User: The target is an HNH domain-containing protein: MNEKECRERANEREAGYCALCGLYLPLTLHHRKKRSQGGKWDLTNCVMVCGHGTKGCHGWIENNPNAAEDKGFHVRPWQNPAETPLLYQGRQALLTEEGTVEHVS

The starting nanobody, numbered sequentially along its chain, is: QVQLVESGGGLVQAGGSLRLSCAASRRRVYMVDRAWFRQAPGKEREFVAKINADDGSTTYGDSVKGRFTISRDNAEYLVYLQMDSLKPEDTAVYYCAAQPIGVTITRASDIDYWGQGTQVTVSS

All structures and binding effects here are computed predictions, not measurements. With V29A/I101L, does the binder hold the target more firmly?

Advisor: No, it is predicted to hold far less firmly. Binder Val29 originally grazes target Cys21 and Leu23, and binder Ile101 rests against target Trp60. The mutant has no reliable pose to explain the loss.

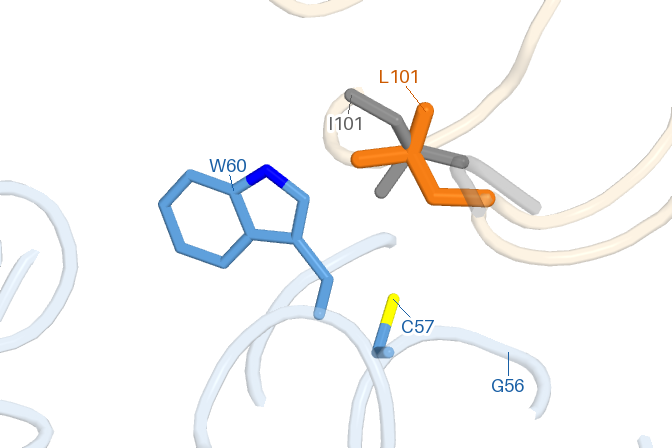
I101L is overlaid on the earlier pose near target Gly56, Cys57 and Trp60, with the old side chain gray, the new orange and the target blue. Here and below, any dashes link polar atoms that lie close in one sampled model; the text follows the consensus of the predictions, so the two can differ.

User: Would you keep R28I/I101W/G102S or drop it?

Advisor: Drop it; predicted binding suffers badly. The substitutions replace the arginine bonded to target Gln89 and add bulk near target Trp60 and Thr54. Crowding is possible, but the new contacts are uncertain.

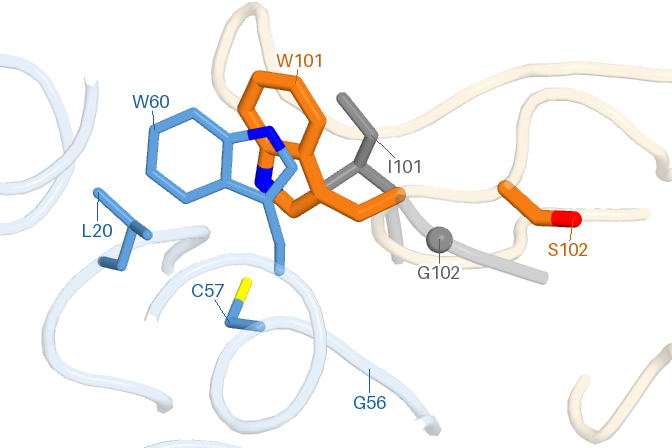
I101W/G102S is shown with target Gly56, Cys57 and Trp60.

User: Does R26S/V29S/Y113S bind better or worse?

Advisor: Far worse, by prediction. Binder Arg26 lies against target Tyr17 and hydrogen-bonds to target Gln89 and the Gly22 backbone. Binder Tyr113 covers target Leu23 and Leu25 and bonds to the target's Tyr24 backbone. Serines, probably too short, keep none of this.

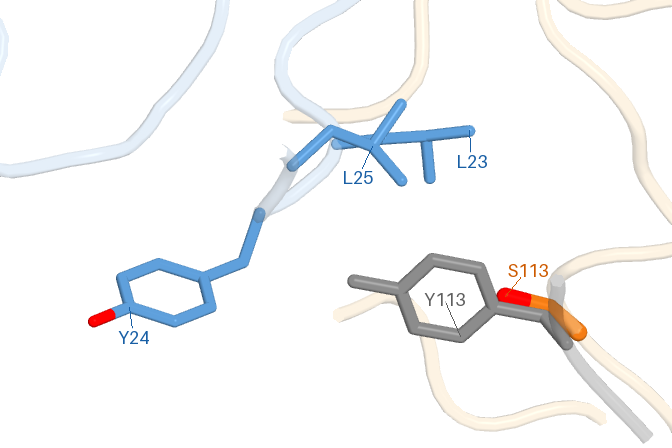
Y113S is shown with target Leu23, Tyr24 and Leu25.

User: Would V29K/Y30W give a firmer hold?

Advisor: No, a much weaker one is expected. Binder Tyr30 nestles among target Leu20, Lys71, Leu87, Gln89 and Gly90, hydrogen-bonding to Lys71 and, backbone to backbone, to target Cys21. The mutant cannot be placed confidently, leaving the cause open.

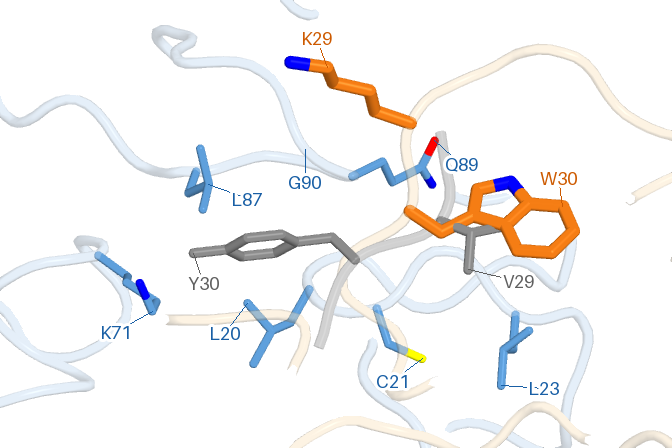
V29K/Y30W is shown with target Cys21, Leu23, Lys71 and Leu87.

User: Is Y30N/Y113F worth keeping?

Advisor: Either way; predicted binding hardly shifts, so the starting design remains the current lead. Binder Asn30 loses target Lys71 but keeps the Cys21 bond and adds one to the target's Leu20 backbone, perhaps compensating. Binder Phe113 still covers both target leucines, suggesting the ring matters more than the hydroxyl.

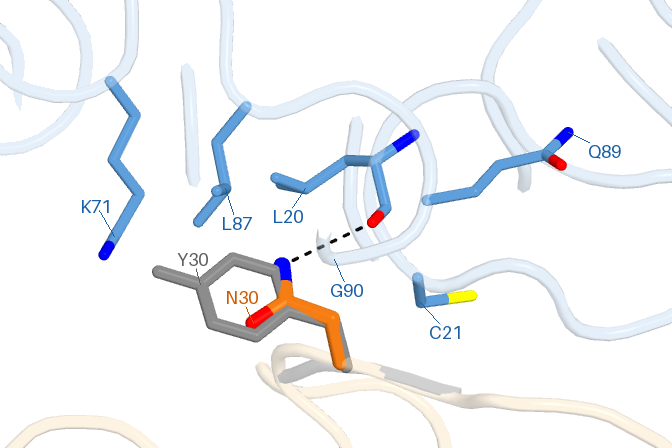
Y30N is shown with target Leu20, Cys21 and Lys71.

User: I'm considering ordering V103E/T104D. Is it better or worse?

Advisor: Better; predicted binding improves, making this the current lead. Where valine only brushes target Gly56, binder Glu103 presses against it and hydrogen-bonds to its backbone. Binder Pro100 now reaches that glycine too. Binder Asp104 makes no stable contact, though its contribution cannot be separated.

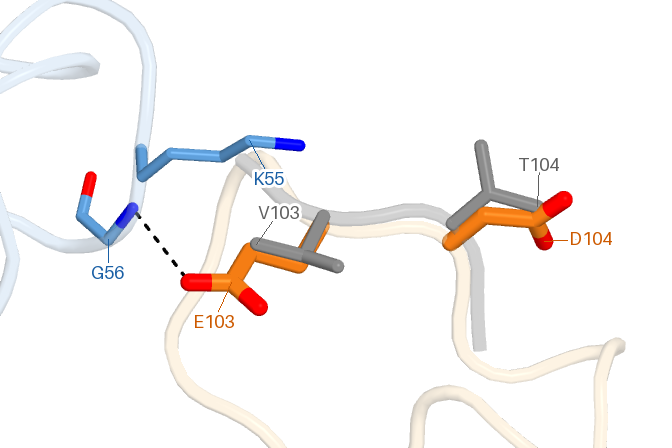
V103E/T104D is shown with target Lys55 and Gly56.

User: Does adding R26N/Y30R tighten the hold?

Advisor: No, the modelled hold loosens. Binder Asn26 merely skims target Tyr17, and binder Arg30 retains only target Gly90. A new salt bridge from binder Asp54 to target Lys71 apparently cannot offset the lost packing and hydrogen bonds.

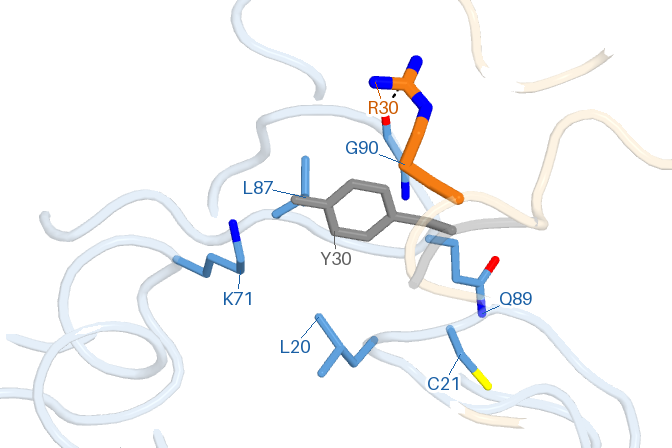
Y30R is shown with target Lys71, Leu87 and Gly90.

User: Keep or drop R28K/P100K?

Advisor: Drop it; computed binding falls sharply. Binder Pro100 sits against target Leu23, Leu25, Cys50 and Gly56. This largely nonpolar patch may suit a charged lysine poorly, but there is no dependable pose to confirm that.

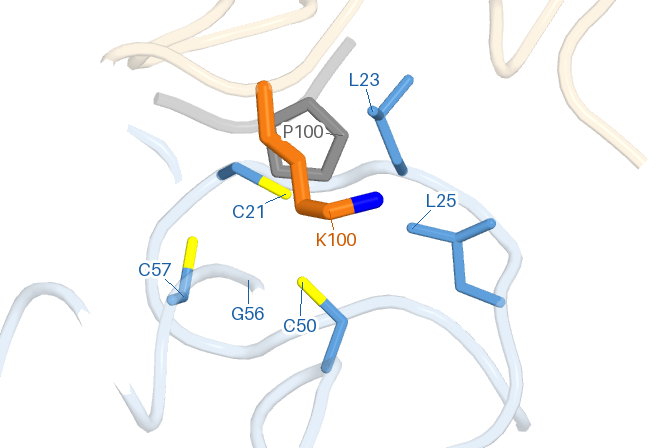
P100K is shown with target Leu23, Leu25, Cys50 and Gly56.

User: How does R28K/Y30W compare with the current lead?

Advisor: Its predicted binding is far worse. Binder Lys28 has no lasting contact, while binder Trp30 keeps the packing and backbone bond but loses the hydrogen bond to target Lys71. Y30N/Y113F tolerates that same loss, so the contacts do not readily explain this drop.

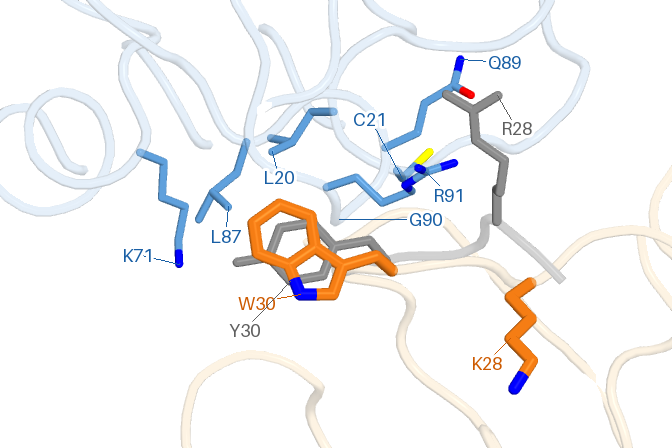
R28K/Y30W is shown with target Lys71, Gln89 and Arg91.

User: Would the binder grip more firmly with Q99N/I101V?

Advisor: Yes, the predicted grip is firmer, and this becomes the current lead. Both shorter side chains keep their roles: binder Asn99 grazes target Leu23, and binder Val101 meets target Trp60. Binder Asp54 gains a hydrogen bond to that tryptophan, possibly through a small shift in fit.

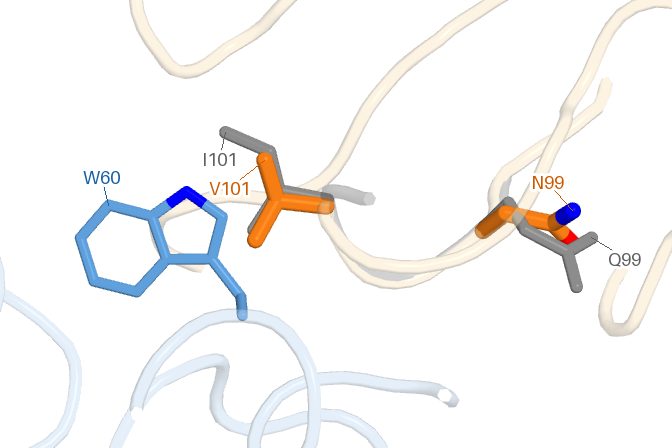
Q99N/I101V is shown with target Trp60.

User: Would you keep R28N/V29L/D112N?

Advisor: Keep it; modelled binding improves, so it takes over as the current lead. Binder Leu29 settles onto target Gly22 and Leu23, which valine only brushes. Binder Asn28 gives up the bond to target Gln89 but removes a positive charge near target Arg91, plausibly easing repulsion. Binder Asn112 stays against target Leu25. Elsewhere, binder Gly102 gains a backbone bond to target Gly56, while binder Asp54 loses its bond to target Trp60. No single substitution can be credited.

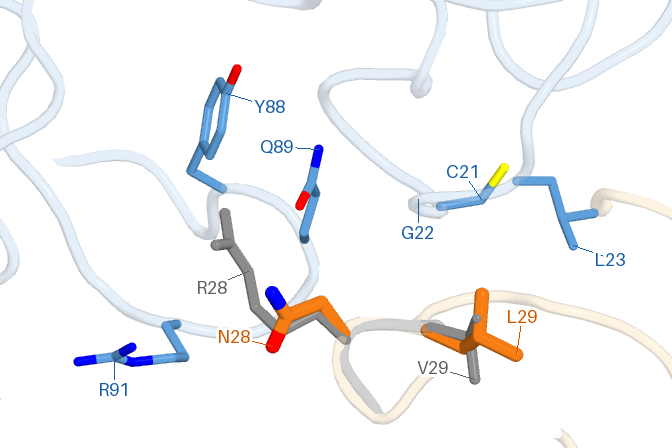
R28N/V29L is shown with target Gly22, Leu23, Gln89 and Arg91.

User: Is R26V/Y30F a better or worse binder?

Advisor: Much worse, in the prediction. Binder Val26 loses all of arginine's contacts. Binder Phe30 keeps most of the ring packing but bonds to neither target Lys71 nor Cys21, and binder Leu29 loses its packing too.

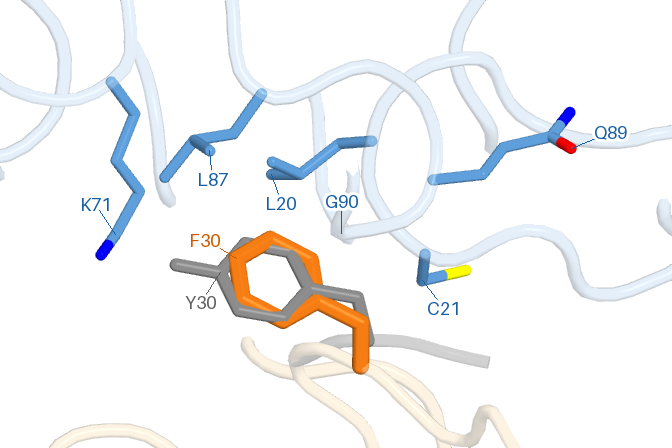
Y30F is shown with target Cys21, Lys71 and Leu87.

User: Does R26F/V101L hold on more tightly?

Advisor: No, it is expected to hold far less tightly. Binder Leu101 still meets target Trp60, but binder Phe26 finds no steady partner. A phenyl ring cannot supply arginine's hydrogen bonds, which may account for part of the loss.

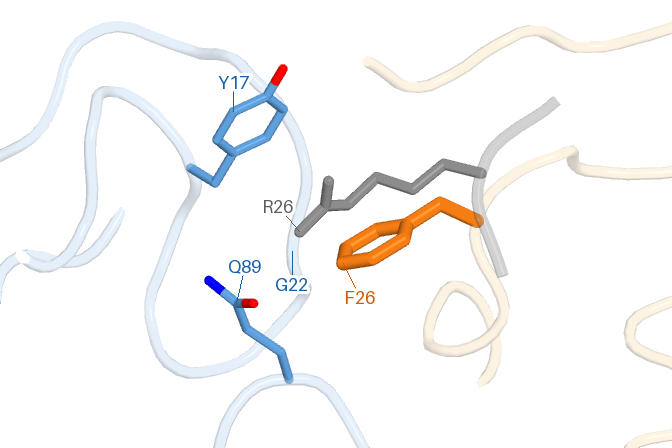
R26F is shown with target Tyr17, Gly22 and Gln89.

User: Should M31N/P100L/Y113F stay or go?

Advisor: It should go; predicted binding suffers greatly. In the current lead, binder Met31 touches target Leu20, Trp60 and Lys71. Making it polar or replacing the binder's rigid Pro100 could spoil the fit, but no trustworthy pose emerges.

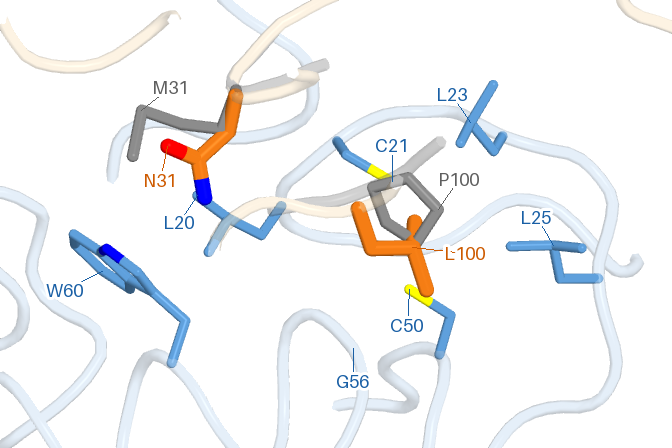
M31N/P100L is shown with target Leu20, Leu23, Leu25 and Trp60.

User: If I order N99H/Y113V, should I expect better or worse binding?

Advisor: Worse; computed binding drops. Binder His99 skims target Leu23 as before, but binder Val113 loses target Leu25 and the Tyr24 bond and scarcely reaches Leu23. Valine seems too small to replace the ring.

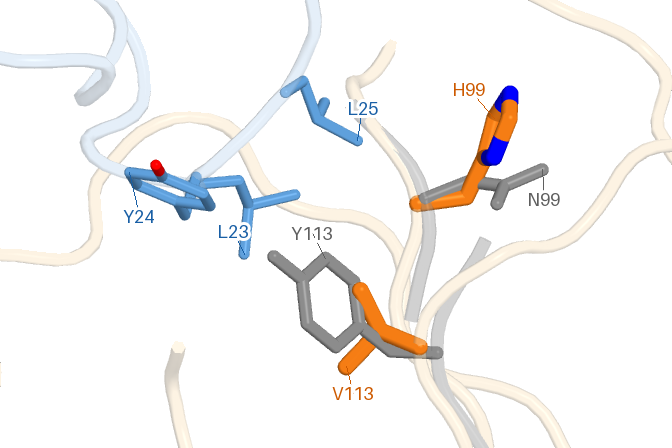
N99H/Y113V is shown with target Leu23, Tyr24 and Leu25.

User: Would R26K/Y113L strengthen the hold?

Advisor: No, the predicted hold weakens. Binder Lys26 preserves the charge without any stable contact, suggesting arginine's flat, multiply hydrogen-bonding tip matters. Binder Leu113 only grazes target Leu23, so hydrophobicity alone appears insufficient there.

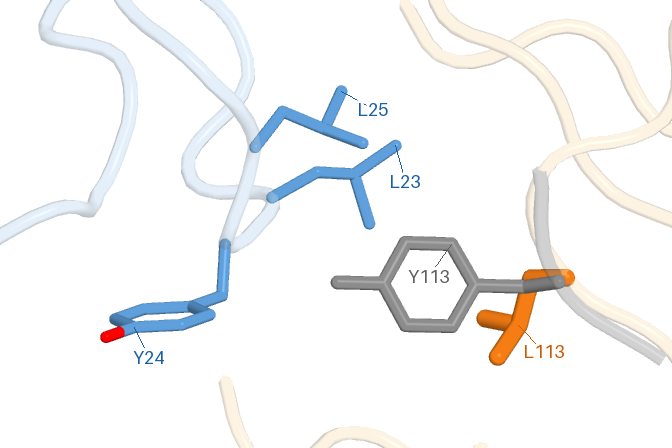
Y113L is shown with target Leu23, Tyr24 and Leu25.

User: Would you keep or drop Y30L/G102N?

Advisor: Drop it; modelled binding is far weaker. Binder Asn102 adds a bond to the target's Thr54 backbone and contacts target Gly56 and Trp60. However, binder Leu30 keeps just a glancing touch on target Gly90, and binder Leu29 loses its packing. The CDR1 losses seem to outweigh the CDR3 gains.

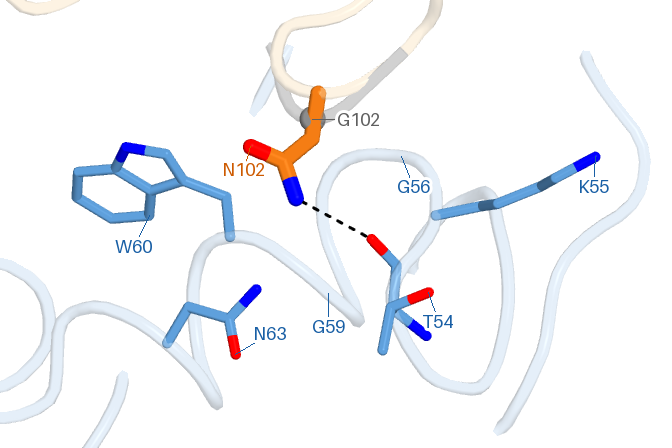
G102N is shown with target Thr54, Gly56 and Trp60.

User: Which design comes out best overall?

Advisor: The one combining V103E/T104D, Q99N/I101V and R28N/V29L/D112N, predicted to bind far better than the start, with a confidently modelled interface: QVQLVESGGGLVQAGGSLRLSCAASRRNLYMVDRAWFRQAPGKEREFVAKINADDGSTTYGDSVKGRFTISRDNAEYLVYLQMDSLKPEDTAVYYCAANPVGEDITRASDINYWGQGTQVTVSS

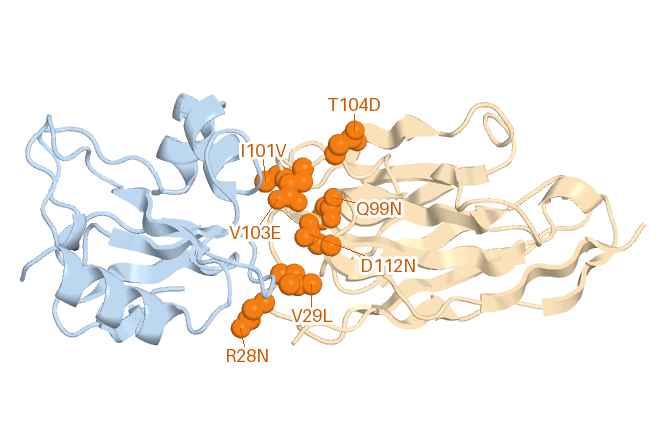
The final complex shows the target in pale blue, the binder in pale orange and side chains differing from the start as orange spheres.

User: What does this target want from a binder?

Advisor: In the binder's CDR1, the predictions favor Arg26 reaching target Tyr17, Gly22 and Gln89, and Tyr30 packing broadly while bonding to the target's Cys21 backbone. Asparagine is the only replacement at 30 seen without a loss. Nonpolar side chains at binder positions 29, 31 and 32 cover target Leu20, Leu23 and Trp60, and the best design has a neutral residue at 28, where arginine would sit near target Arg91.

In the binder's CDR3, they favor Pro100 and an aromatic ring at 113 against target Leu23 and Leu25, a compact hydrophobic residue at 101 against target Trp60, and Gly102 and Glu103 beside target Gly56.

They disfavor replacing binder Arg26 or Pro100, removing the ring at 113, or putting tryptophan, phenylalanine, leucine or arginine at 30. Because every mutant combines substitutions, these single-position preferences remain inferences.